A helical glutamate, set beside a phenylalanine and a tyrosine, marks a largely acidic site on the target, an XRE family transcriptional regulator from Enterobacterales. The binder is an antibody Fv. All structures and outcomes here are computed predictions, not experimental measurements.

Target sequence: MLKSSEVKLAKIIADLAIFLEFTSEELLDPDAAVEAMEQVAAELQLLDDEERSNLANIFIDLSNEYEGDKSEYVRDLPESLGLI

Starting design: VH: EVQLVESGGGVVQPGRSLRLSCAASEFNIEFRATHWVRQAPGKGLEWVALIWPINGKKYYADSVKGRFTISRDNSKNTLYLQMNSLRAEDTAVYYCARPRGMLRPRRGGMYVWGQGTTVTVSS VL: EIVMTQSPAFMSATPGDKVNISCKASQDIDDVLNWYQQKPGEAAIFIIQEASKLRPGISPRFSGSGYGTDFTLTINNIESEDAAYYFCLQTDDYPLTFGGGTKVEIK

Predicted structure:
């Protein structure tokens, strides 16, 4: 059973990740964006296997709330962040 | 500046092994998908292998599957290609390459390229 | 495996010409096609992303078009520094596959 707070926090992570990935290179250095995501990924690696699996499922479900390339990106976050 | 530098190429006999290295600078190789790509003399480019960021999931071209192993050593910030059971058709310049960004696995392309290291497999 | 058929294999152009290079995929790859420039003895340079998106720092004389299976790289007002080997790359599905390349010479 997924808690409402876990889903809300995952959505915040997804929305910030989308900002970092989809902001134009003229406005945001892609290497700086990756450095920010390195810290996110490192903290998420502290989760245990069950917690990582639960978060991965939340991202997959959340992907349906987005359109086009953003939906695809959120669906791929579990693999990109090393949750699965 | 962001750089990839390949090394470890040489002349070897068929059936032997060789390990290529790709030293990365100014970025953390753990958090970037990284590729090996090769170009045989007088031929086009051929994708060889990829290691995924963080979880290290690996993908290979059919022509090298079972013979080559991609890996990385995060403490040395270095990508490797272990090439076993080498054949004449493996003769090529080998490049390592990195996409733009971390997080759109099929859309990042190959943004940063090394200068290449030459592997020659002959009797 | 997705086969990328690139043509022509070779062309010669005069400064100021408009040049088109074709890349055709063996199956629908949407816009998941990239273009690269490689000069002799140098590493490849990423010039067009996702069929039509010009990479930062690349001359606006370069453009890309296409969707699905048929793609074109266009070089307007070609200059001598554009002499190079040009490749397409599909990244839609594994294994990743390149086109055979087009060698462009000037003069």
């Amino acid at each position: 059973m997924l808690k409402s707070s876990e889903v809300k926090l995952a959505k915040i992570i997804a929305d910030l990740a989308i900002f970092l990935e989809f902001t134009s290179e003229e406005l945001l250095d892609p290497d700086a964006a990756v450095e920010a995501m390195e810290q996110v990924a490192a903290e998420l690696q502290l989760l245990d296997d069950e917690e990582r699996s639960n978060l991965a499922n939340i991202f997959i479900d959340l992907s349906n709330e987005y359109e086009g390339d953003k939906s695809e990106y959120v669906r791929d976050l579990p693999e990109s962040l090393g949750l699965i | 500046e962001v750089q990839l530098v390949e090394s470890g190429g040489g002349v070897v006999q068929p059936g032997r092994s060789l390990r290529l290295s790709c030293a990365a600078s100014e970025f953390n190789i753990e958090f970037r998908a990284t590729h090996w790509v090769r170009q045989a003399p007088g031929k086009g480019l051929e994708w060889v292998a990829l290691i995924w960021p963080i979880n290290g999931k690996k993908y290979y071209a059919d022509s090298v599957k079972g013979r080559f192993t991609i890996s990385r050593d995060n403490s040395k910030n270095t990508l490797y290609l272990q090439m076993n059971s080498l054949r004449a058709e493996d003769t090529a310049v080998y490049y390592c390459a990195r996409p733009r960004g971390m997080l759109r696995p099929r859309r990042g392309g190959m943004y940063v390229w090394g200068q290449g290291t030459t592997v020659t497999v002959s009797s | 495996e997705i086969v990328m058929t690139q043509s022509p294999a070779f062309m010669s152009a005069t400064p100021g010409d408009k040049v088109n290079i074709s890349c055709k995929a063996s199956q629908d790859i949407d816009d998941v096609l990239n273009w690269y420039q490689q000069k002799p003895g140098e590493a490849a340079i990423f010039i067009i992303q996702e069929a039509s998106k010009l990479r930062p720092g690349i001359s606006p004389r370069f453009s890309g078009s296409g969707y699905g299976t048929d793609f074109t790289l266009t070089i307007n007002n070609i200059e001598s520094e554009d002499a190079a080997y040009y490749f397409c790359l599909q990244t839609d599905d594994y294994p990743l596959t390149f086109g055979g390349g087009t060698k462009v010479e000037i003069k």

Numbering is sequential along each chain. Binder residues are marked VH or VL, and unmarked residues belong to the target.

Step 1 mutates VH lysine 57 to tyrosine, VH methionine 102 to leucine and VH arginine 104 to isoleucine. The lysine pairs with Glu79, the methionine rests on Val34, and the arginine forms a salt bridge with Glu21 while lying against Phe22 and Tyr73. Predicted binding shows a loss relative to the starting baseline. No reliable pose emerges, plausibly because positive charges are withdrawn from an acidic surface.

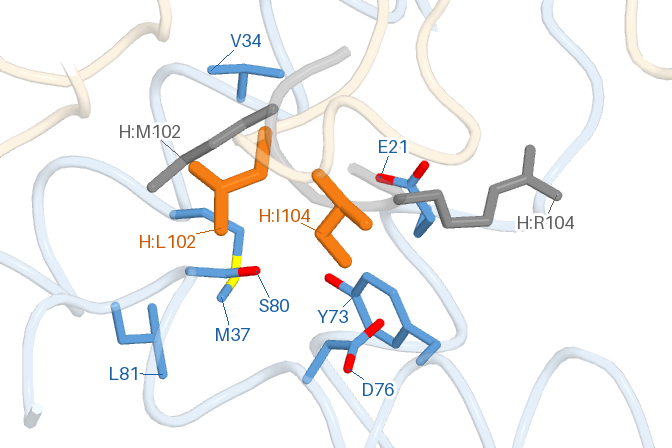
VH methionine 102 to leucine and VH arginine 104 to isoleucine, old side chains gray and new orange, with the target's Glu21, Val34 and Tyr73 in blue. These views use one predicted model apiece and draw its polar contacts as dashes; a bond that most other predictions lack is treated as absent in the text.

Step 2 changes VH isoleucine 54 to phenylalanine, VH arginine 98 to serine and VH arginine 107 to tyrosine. The isoleucine touches Gln45, Leu81 and Gly82; VH Arg98 pairs with Asp31, and VH Arg107 with Asp69 and Glu72. These mutations yield a looser binder in the prediction. Its placement is uncertain, and lost salt bridges are a possible cause.

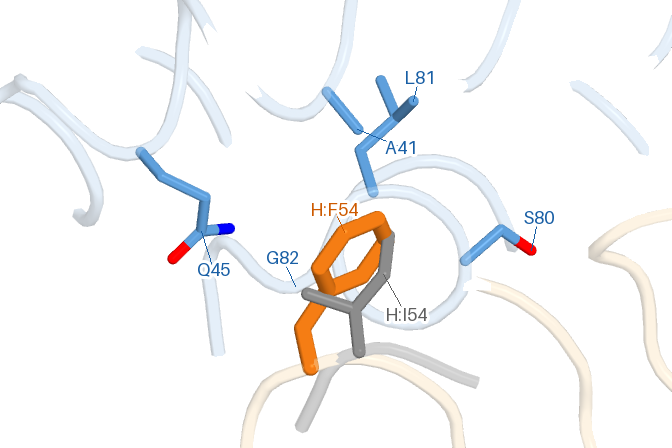
VH isoleucine 54 to phenylalanine, near Gln45, Leu81 and Gly82.

Step 3 takes VH arginine 32 to lysine and VH arginine 104 to serine. The former pairs with Asp31 and covers Val34, while the latter spans Glu21, Phe22 and Tyr73. Computationally, the variant binds less favorably than the baseline. Its contacts are unresolved, but serine probably cannot replace arginine's reach and charge.

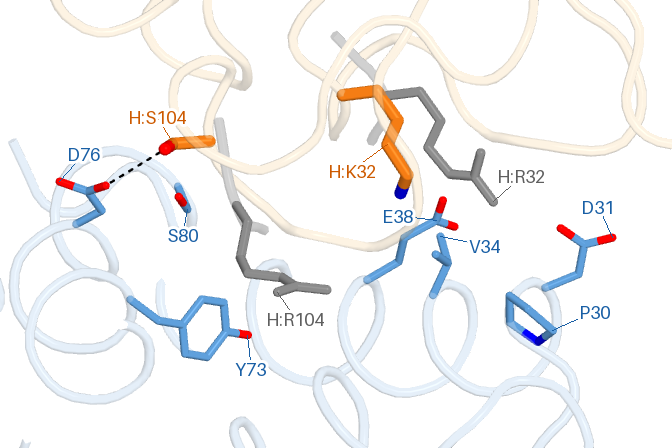
VH arginine 32 to lysine and VH arginine 104 to serine, with Asp31, Val34 and Tyr73.

Step 4 mutates VH phenylalanine 31 to arginine, VH isoleucine 54 to glutamate and VH asparagine 55 to serine. The ring lies on Glu38 and Ala41, the isoleucine meets the Leu81 patch, and the asparagine hydrogen-bonds to the Ile84 backbone. Modelled engagement likely fades. No clear pose results; glutamate may be unwelcome on a partly nonpolar patch of an acidic target.

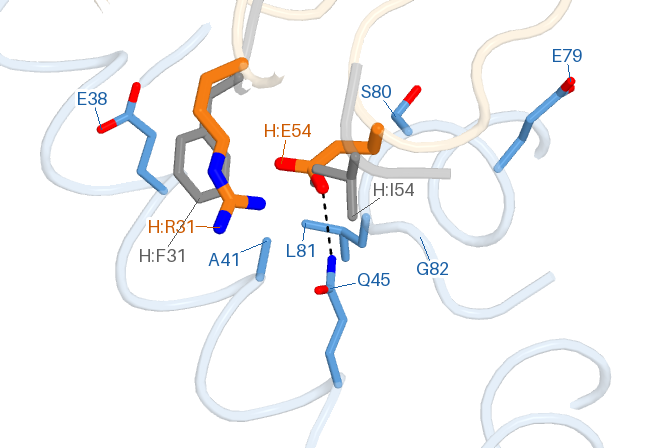
VH phenylalanine 31 to arginine and VH isoleucine 54 to glutamate, with Glu38, Ala41 and Leu81.

Step 5 changes VH arginine 32 to glycine and VH methionine 102 to leucine. Both original residues touch Val34, and the arginine also pairs with Asp31. The predicted effect on binding is negative. The complex is poorly defined, perhaps because glycine offers no side chain to either partner.

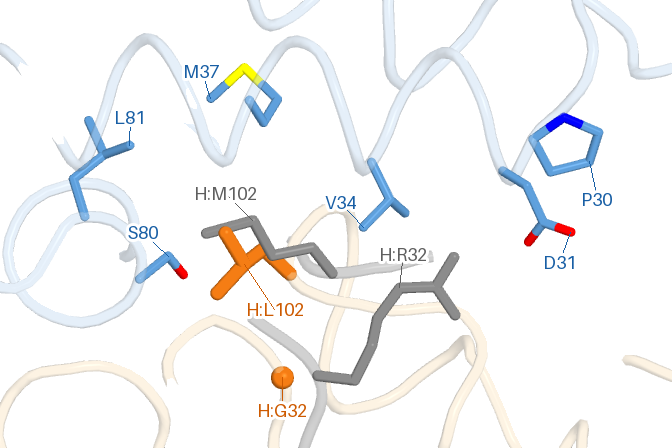
VH arginine 32 to glycine and VH methionine 102 to leucine, around Asp31, Val34 and Met37.

Step 6 combines VH phenylalanine 31 to glutamine, VH asparagine 55 to tyrosine and VH arginine 104 to histidine. The originals contact, respectively, Glu38 and Ala41, the Ile84 backbone, and Glu21 with its aromatic neighbors. The computed verdict is strongly detrimental. With no dependable pose, one can only infer that the shorter, mostly neutral histidine and the loss of the phenyl ring may both contribute.

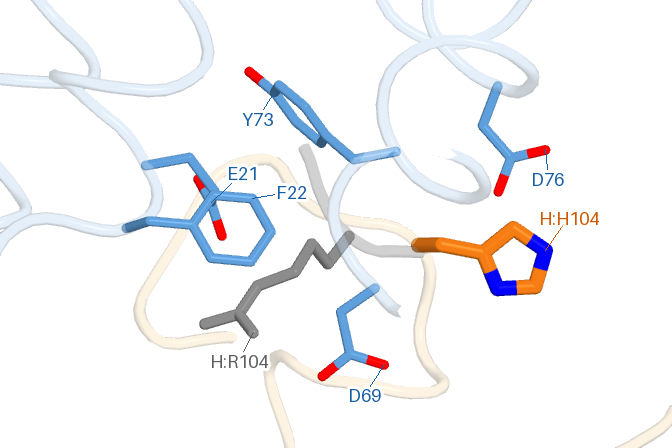
VH arginine 104 to histidine, laid onto the earlier design's pose beside Glu21, Phe22 and Tyr73.

Step 7, still from the starting design, mutates VH arginine 32 to tyrosine and VH methionine 102 to glycine. The arginine pairs with Asp31 and shares Val34 with the methionine. Predicted binding shows a gain, and both mutations enter the baseline. VH Tyr32 hydrogen-bonds to Asp31 and still covers Val34, which VH Gly102 only grazes. VH Leu103 gains a backbone hydrogen bond to Ser80, VH Arg106 replaces VH Lys57 in pairing with Glu79, and VH Arg107 releases Asp69. Tyrosine seems to suit this mixed polar and nonpolar spot, while glycine may let the CDR-H3 loop settle differently.

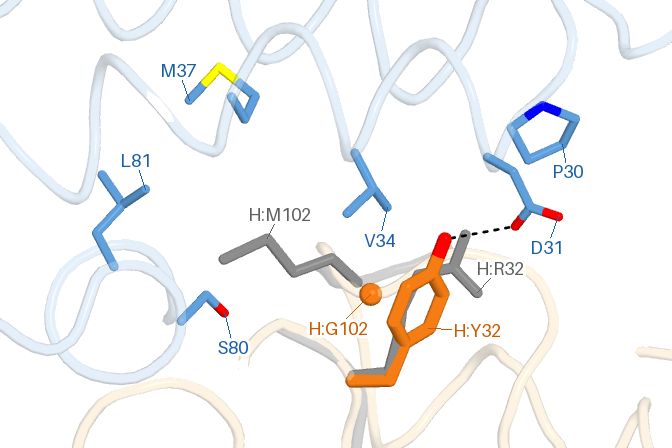
VH arginine 32 to tyrosine and VH methionine 102 to glycine, with Asp31, Val34 and Ser80.

Step 8 changes VH glycine 101 to methionine and VH leucine 103 to phenylalanine. The glycine skims Pro30, Asp31 and Val34; the leucine touches Met37 and Tyr73 and bonds to Ser80 through its backbone. The pair yields a binder predicted to be looser. VH Met101 reaches Glu21 and Pro30, and VH Phe103 meets Val34, Met37, Ser80 and Leu81. However, the Ser80 hydrogen bond disappears, as does one from VH Trp52 to the Glu79 backbone, suggesting that the combined bulk displaces the loop.

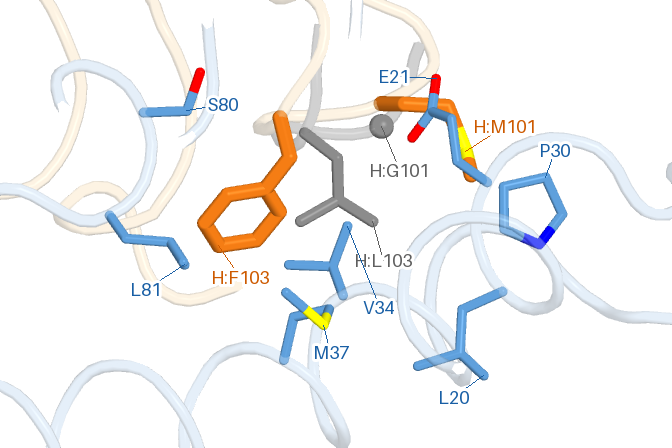
VH glycine 101 to methionine and VH leucine 103 to phenylalanine, among Glu21, Pro30, Val34 and Met37.

Step 9 takes VH arginine 100 to asparagine and VH glycine 101 to aspartate. The arginine pairs with Glu25 and leans on Pro30, and the glycine sits close to Asp31. Computationally, the variant binds far less favorably than the baseline. It cannot be placed reliably, which is consistent with losing a salt bridge while bringing a like charge toward Asp31.

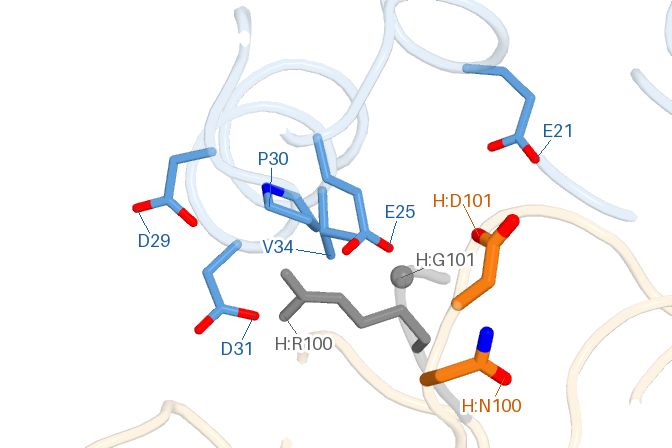
VH arginine 100 to asparagine and VH glycine 101 to aspartate, near Glu25, Pro30 and Asp31.

Step 10 mutates VH tryptophan 52 to tyrosine and VL arginine 55 to lysine. The tryptophan rests against Glu79 and bonds to its backbone, while the arginine pairs with Glu25. Modelled engagement likely remains steady, and the baseline is retained. VL Lys55 preserves the salt bridge, but VH Tyr52 makes no lasting contact. Hydrogen bonds to Glu79 and Ile84 lapse, possibly offset by VH Arg107 regaining Asp69.

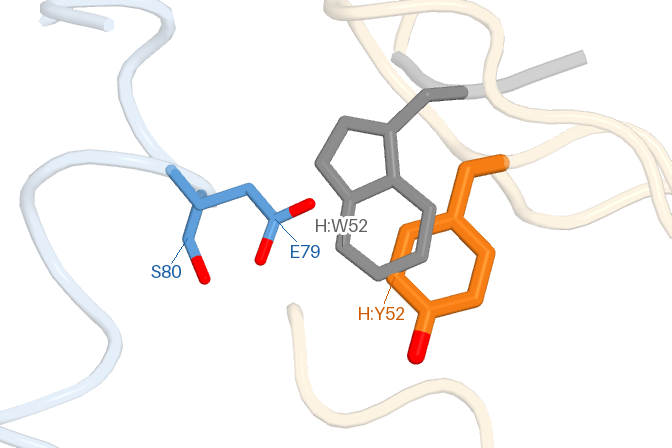
VH tryptophan 52 to tyrosine, beside Glu79 and Ser80.

Step 11 changes VH phenylalanine 31 to tyrosine and VH asparagine 55 to isoleucine, replacing residues that contact Glu38 and the Ile84 backbone, respectively. The predicted effect on binding is strongly negative. No trustworthy pose is found. Isoleucine's side chain cannot hydrogen-bond, and the added hydroxyl may fit poorly against the helix, so either could be responsible.

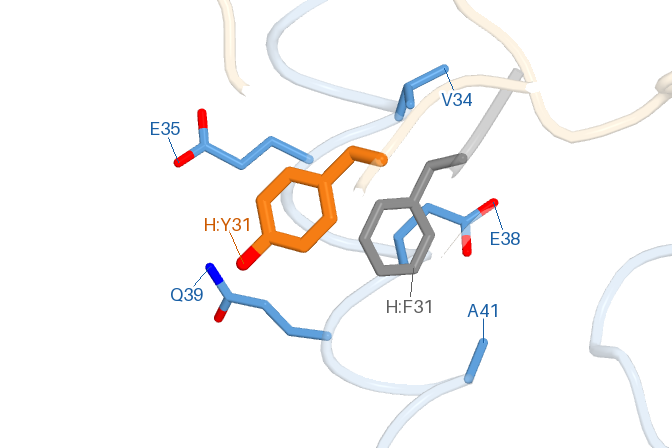
VH phenylalanine 31 to tyrosine, near Glu35, Glu38 and Ala41.

Step 12 combines VH proline 99 to asparagine, VH leucine 103 to phenylalanine and VL leucine 96 to tyrosine. Of these, only VH Leu103 steadily touches the target, at Met37, Tyr73 and Ser80. The computed verdict is strongly beneficial, and all three join the baseline. VH Phe103 lies against Val34 and Met37 and makes backbone hydrogen bonds to Glu21 and Ser80. VH Arg104 adds a salt bridge with Asp69, and VH Asn55 leaves Ile84 to replace VH Trp52 at the Glu79 backbone. The same phenylalanine appears in step 8, so its value probably depends on context: keeping VH Gly101, or loop shaping by the other two mutations, which make no steady target contact.

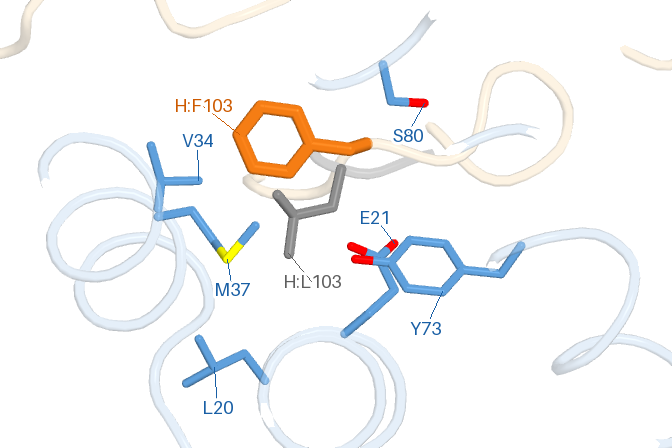
VH leucine 103 to phenylalanine, among Glu21, Val34, Met37 and Ser80.

Step 13 mutates VH phenylalanine 31 to asparagine and VH tryptophan 52 to asparagine. The phenylalanine lies on Glu38, and the tryptophan now only brushes Ser80. Predicted binding shows a large loss relative to the baseline. VH Asn31 touches Val34 and bonds to Glu35, while VH Asn52 scarcely reaches Glu79 and Ser80. The binder shifts, separating VH Tyr32 from Val34 and VH Arg98 from Asp31, so the lost rings may have helped to orient it.

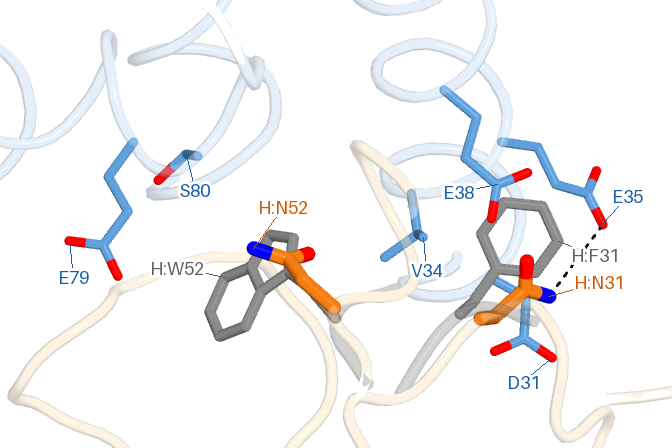
VH phenylalanine 31 and VH tryptophan 52 each to asparagine, with the old binder laid onto the new pose near Glu35, Glu38 and Ser80.

Step 14 changes VH phenylalanine 31, VH isoleucine 54 and VH glycine 101 each to leucine. The first touches Glu38, the second Leu81, and the third skims Pro30, Asp31 and Val34. The set yields a much looser binder in the model. Its pose is unsettled; crowding at VH 101 and the missing ring at VH 31 are plausible causes.

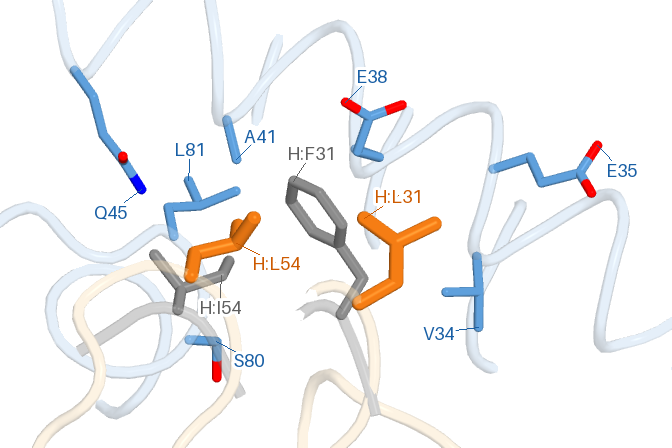
VH phenylalanine 31 and VH isoleucine 54 each to leucine, with Glu38, Ala41 and Leu81.

Step 15 takes VH tryptophan 52 to lysine and VH isoleucine 54 to valine. The tryptophan grazes Ser80, and the isoleucine rests on Leu81. Computationally, the variant binds more favorably than the baseline, and both mutations are kept. VH Lys52 only approaches Glu79, while VH Val54 and VH Phe103 settle against Ser80. VH Phe31 regains Ala41, and VH Asn55 bonds to the Glu79 side chain instead of its backbone. Reduced bulk may allow a closer fit, with lysine's charge suiting the acidic surroundings.

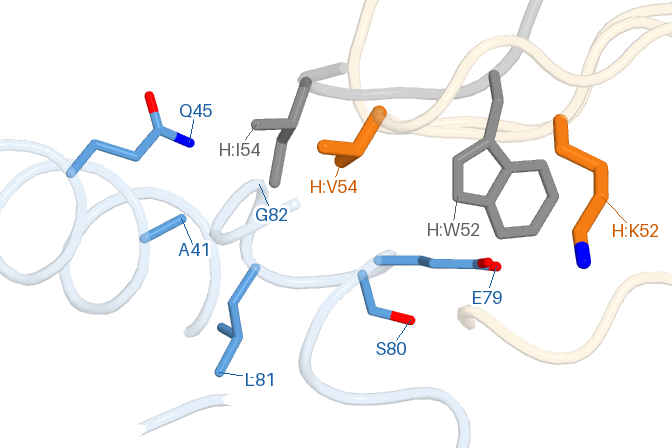
VH tryptophan 52 to lysine and VH isoleucine 54 to valine, near Glu79, Ser80 and Leu81.

The best design overall carries the mutations of steps 7, 12 and 15. It has a confidently modelled interface and is predicted to bind far better than the start.

Final design: VH: EVQLVESGGGVVQPGRSLRLSCAASEFNIEFYATHWVRQAPGKGLEWVALIKPVNGKKYYADSVKGRFTISRDNSKNTLYLQMNSLRAEDTAVYYCARNRGGFRPRRGGMYVWGQGTTVTVSS VL: EIVMTQSPAFMSATPGDKVNISCKASQDIDDVLNWYQQKPGEAAIFIIQEASKLRPGISPRFSGSGYGTDFTLTINNIESEDAAYYFCLQTDDYPYTFGGGTKVEIK

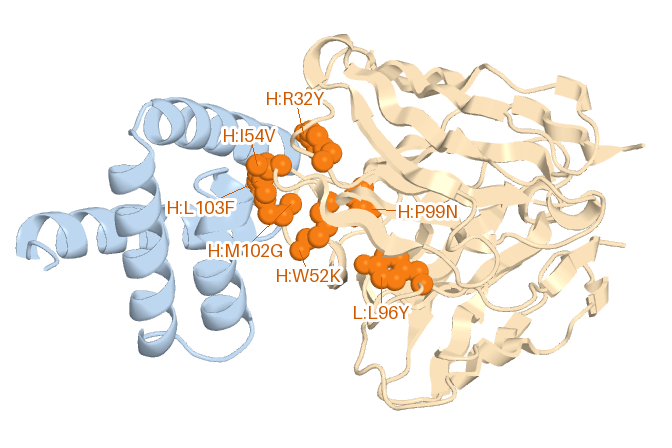
The final complex, target pale blue and binder pale orange, with side chains that differ from the start as orange spheres.

Against this target, the predictions favor positive side chains facing the acidic residues: VH Arg104 at Glu21 and Asp69, VH Arg98 at Asp31, and VH Arg100 and VL Arg55 at Glu25, with lysine apparently tolerated at VL 55. They favor aromatic rings along the helix from Asp31 to Ala41, namely VH Phe31, VH Tyr32 and VH Phe103, alongside glycines at VH 101 and 102. Near Glu79 and Ser80, they prefer a small nonpolar side chain at VH 54 and a hydrogen-bonding asparagine at VH 55, together with lysine at VH 52. They disfavor variants that remove those CDR-H3 arginines, replace VH Phe31, enlarge VH Gly101 or add acidic side chains. Because every step combines mutations, these preferences are inferences about groups of changes.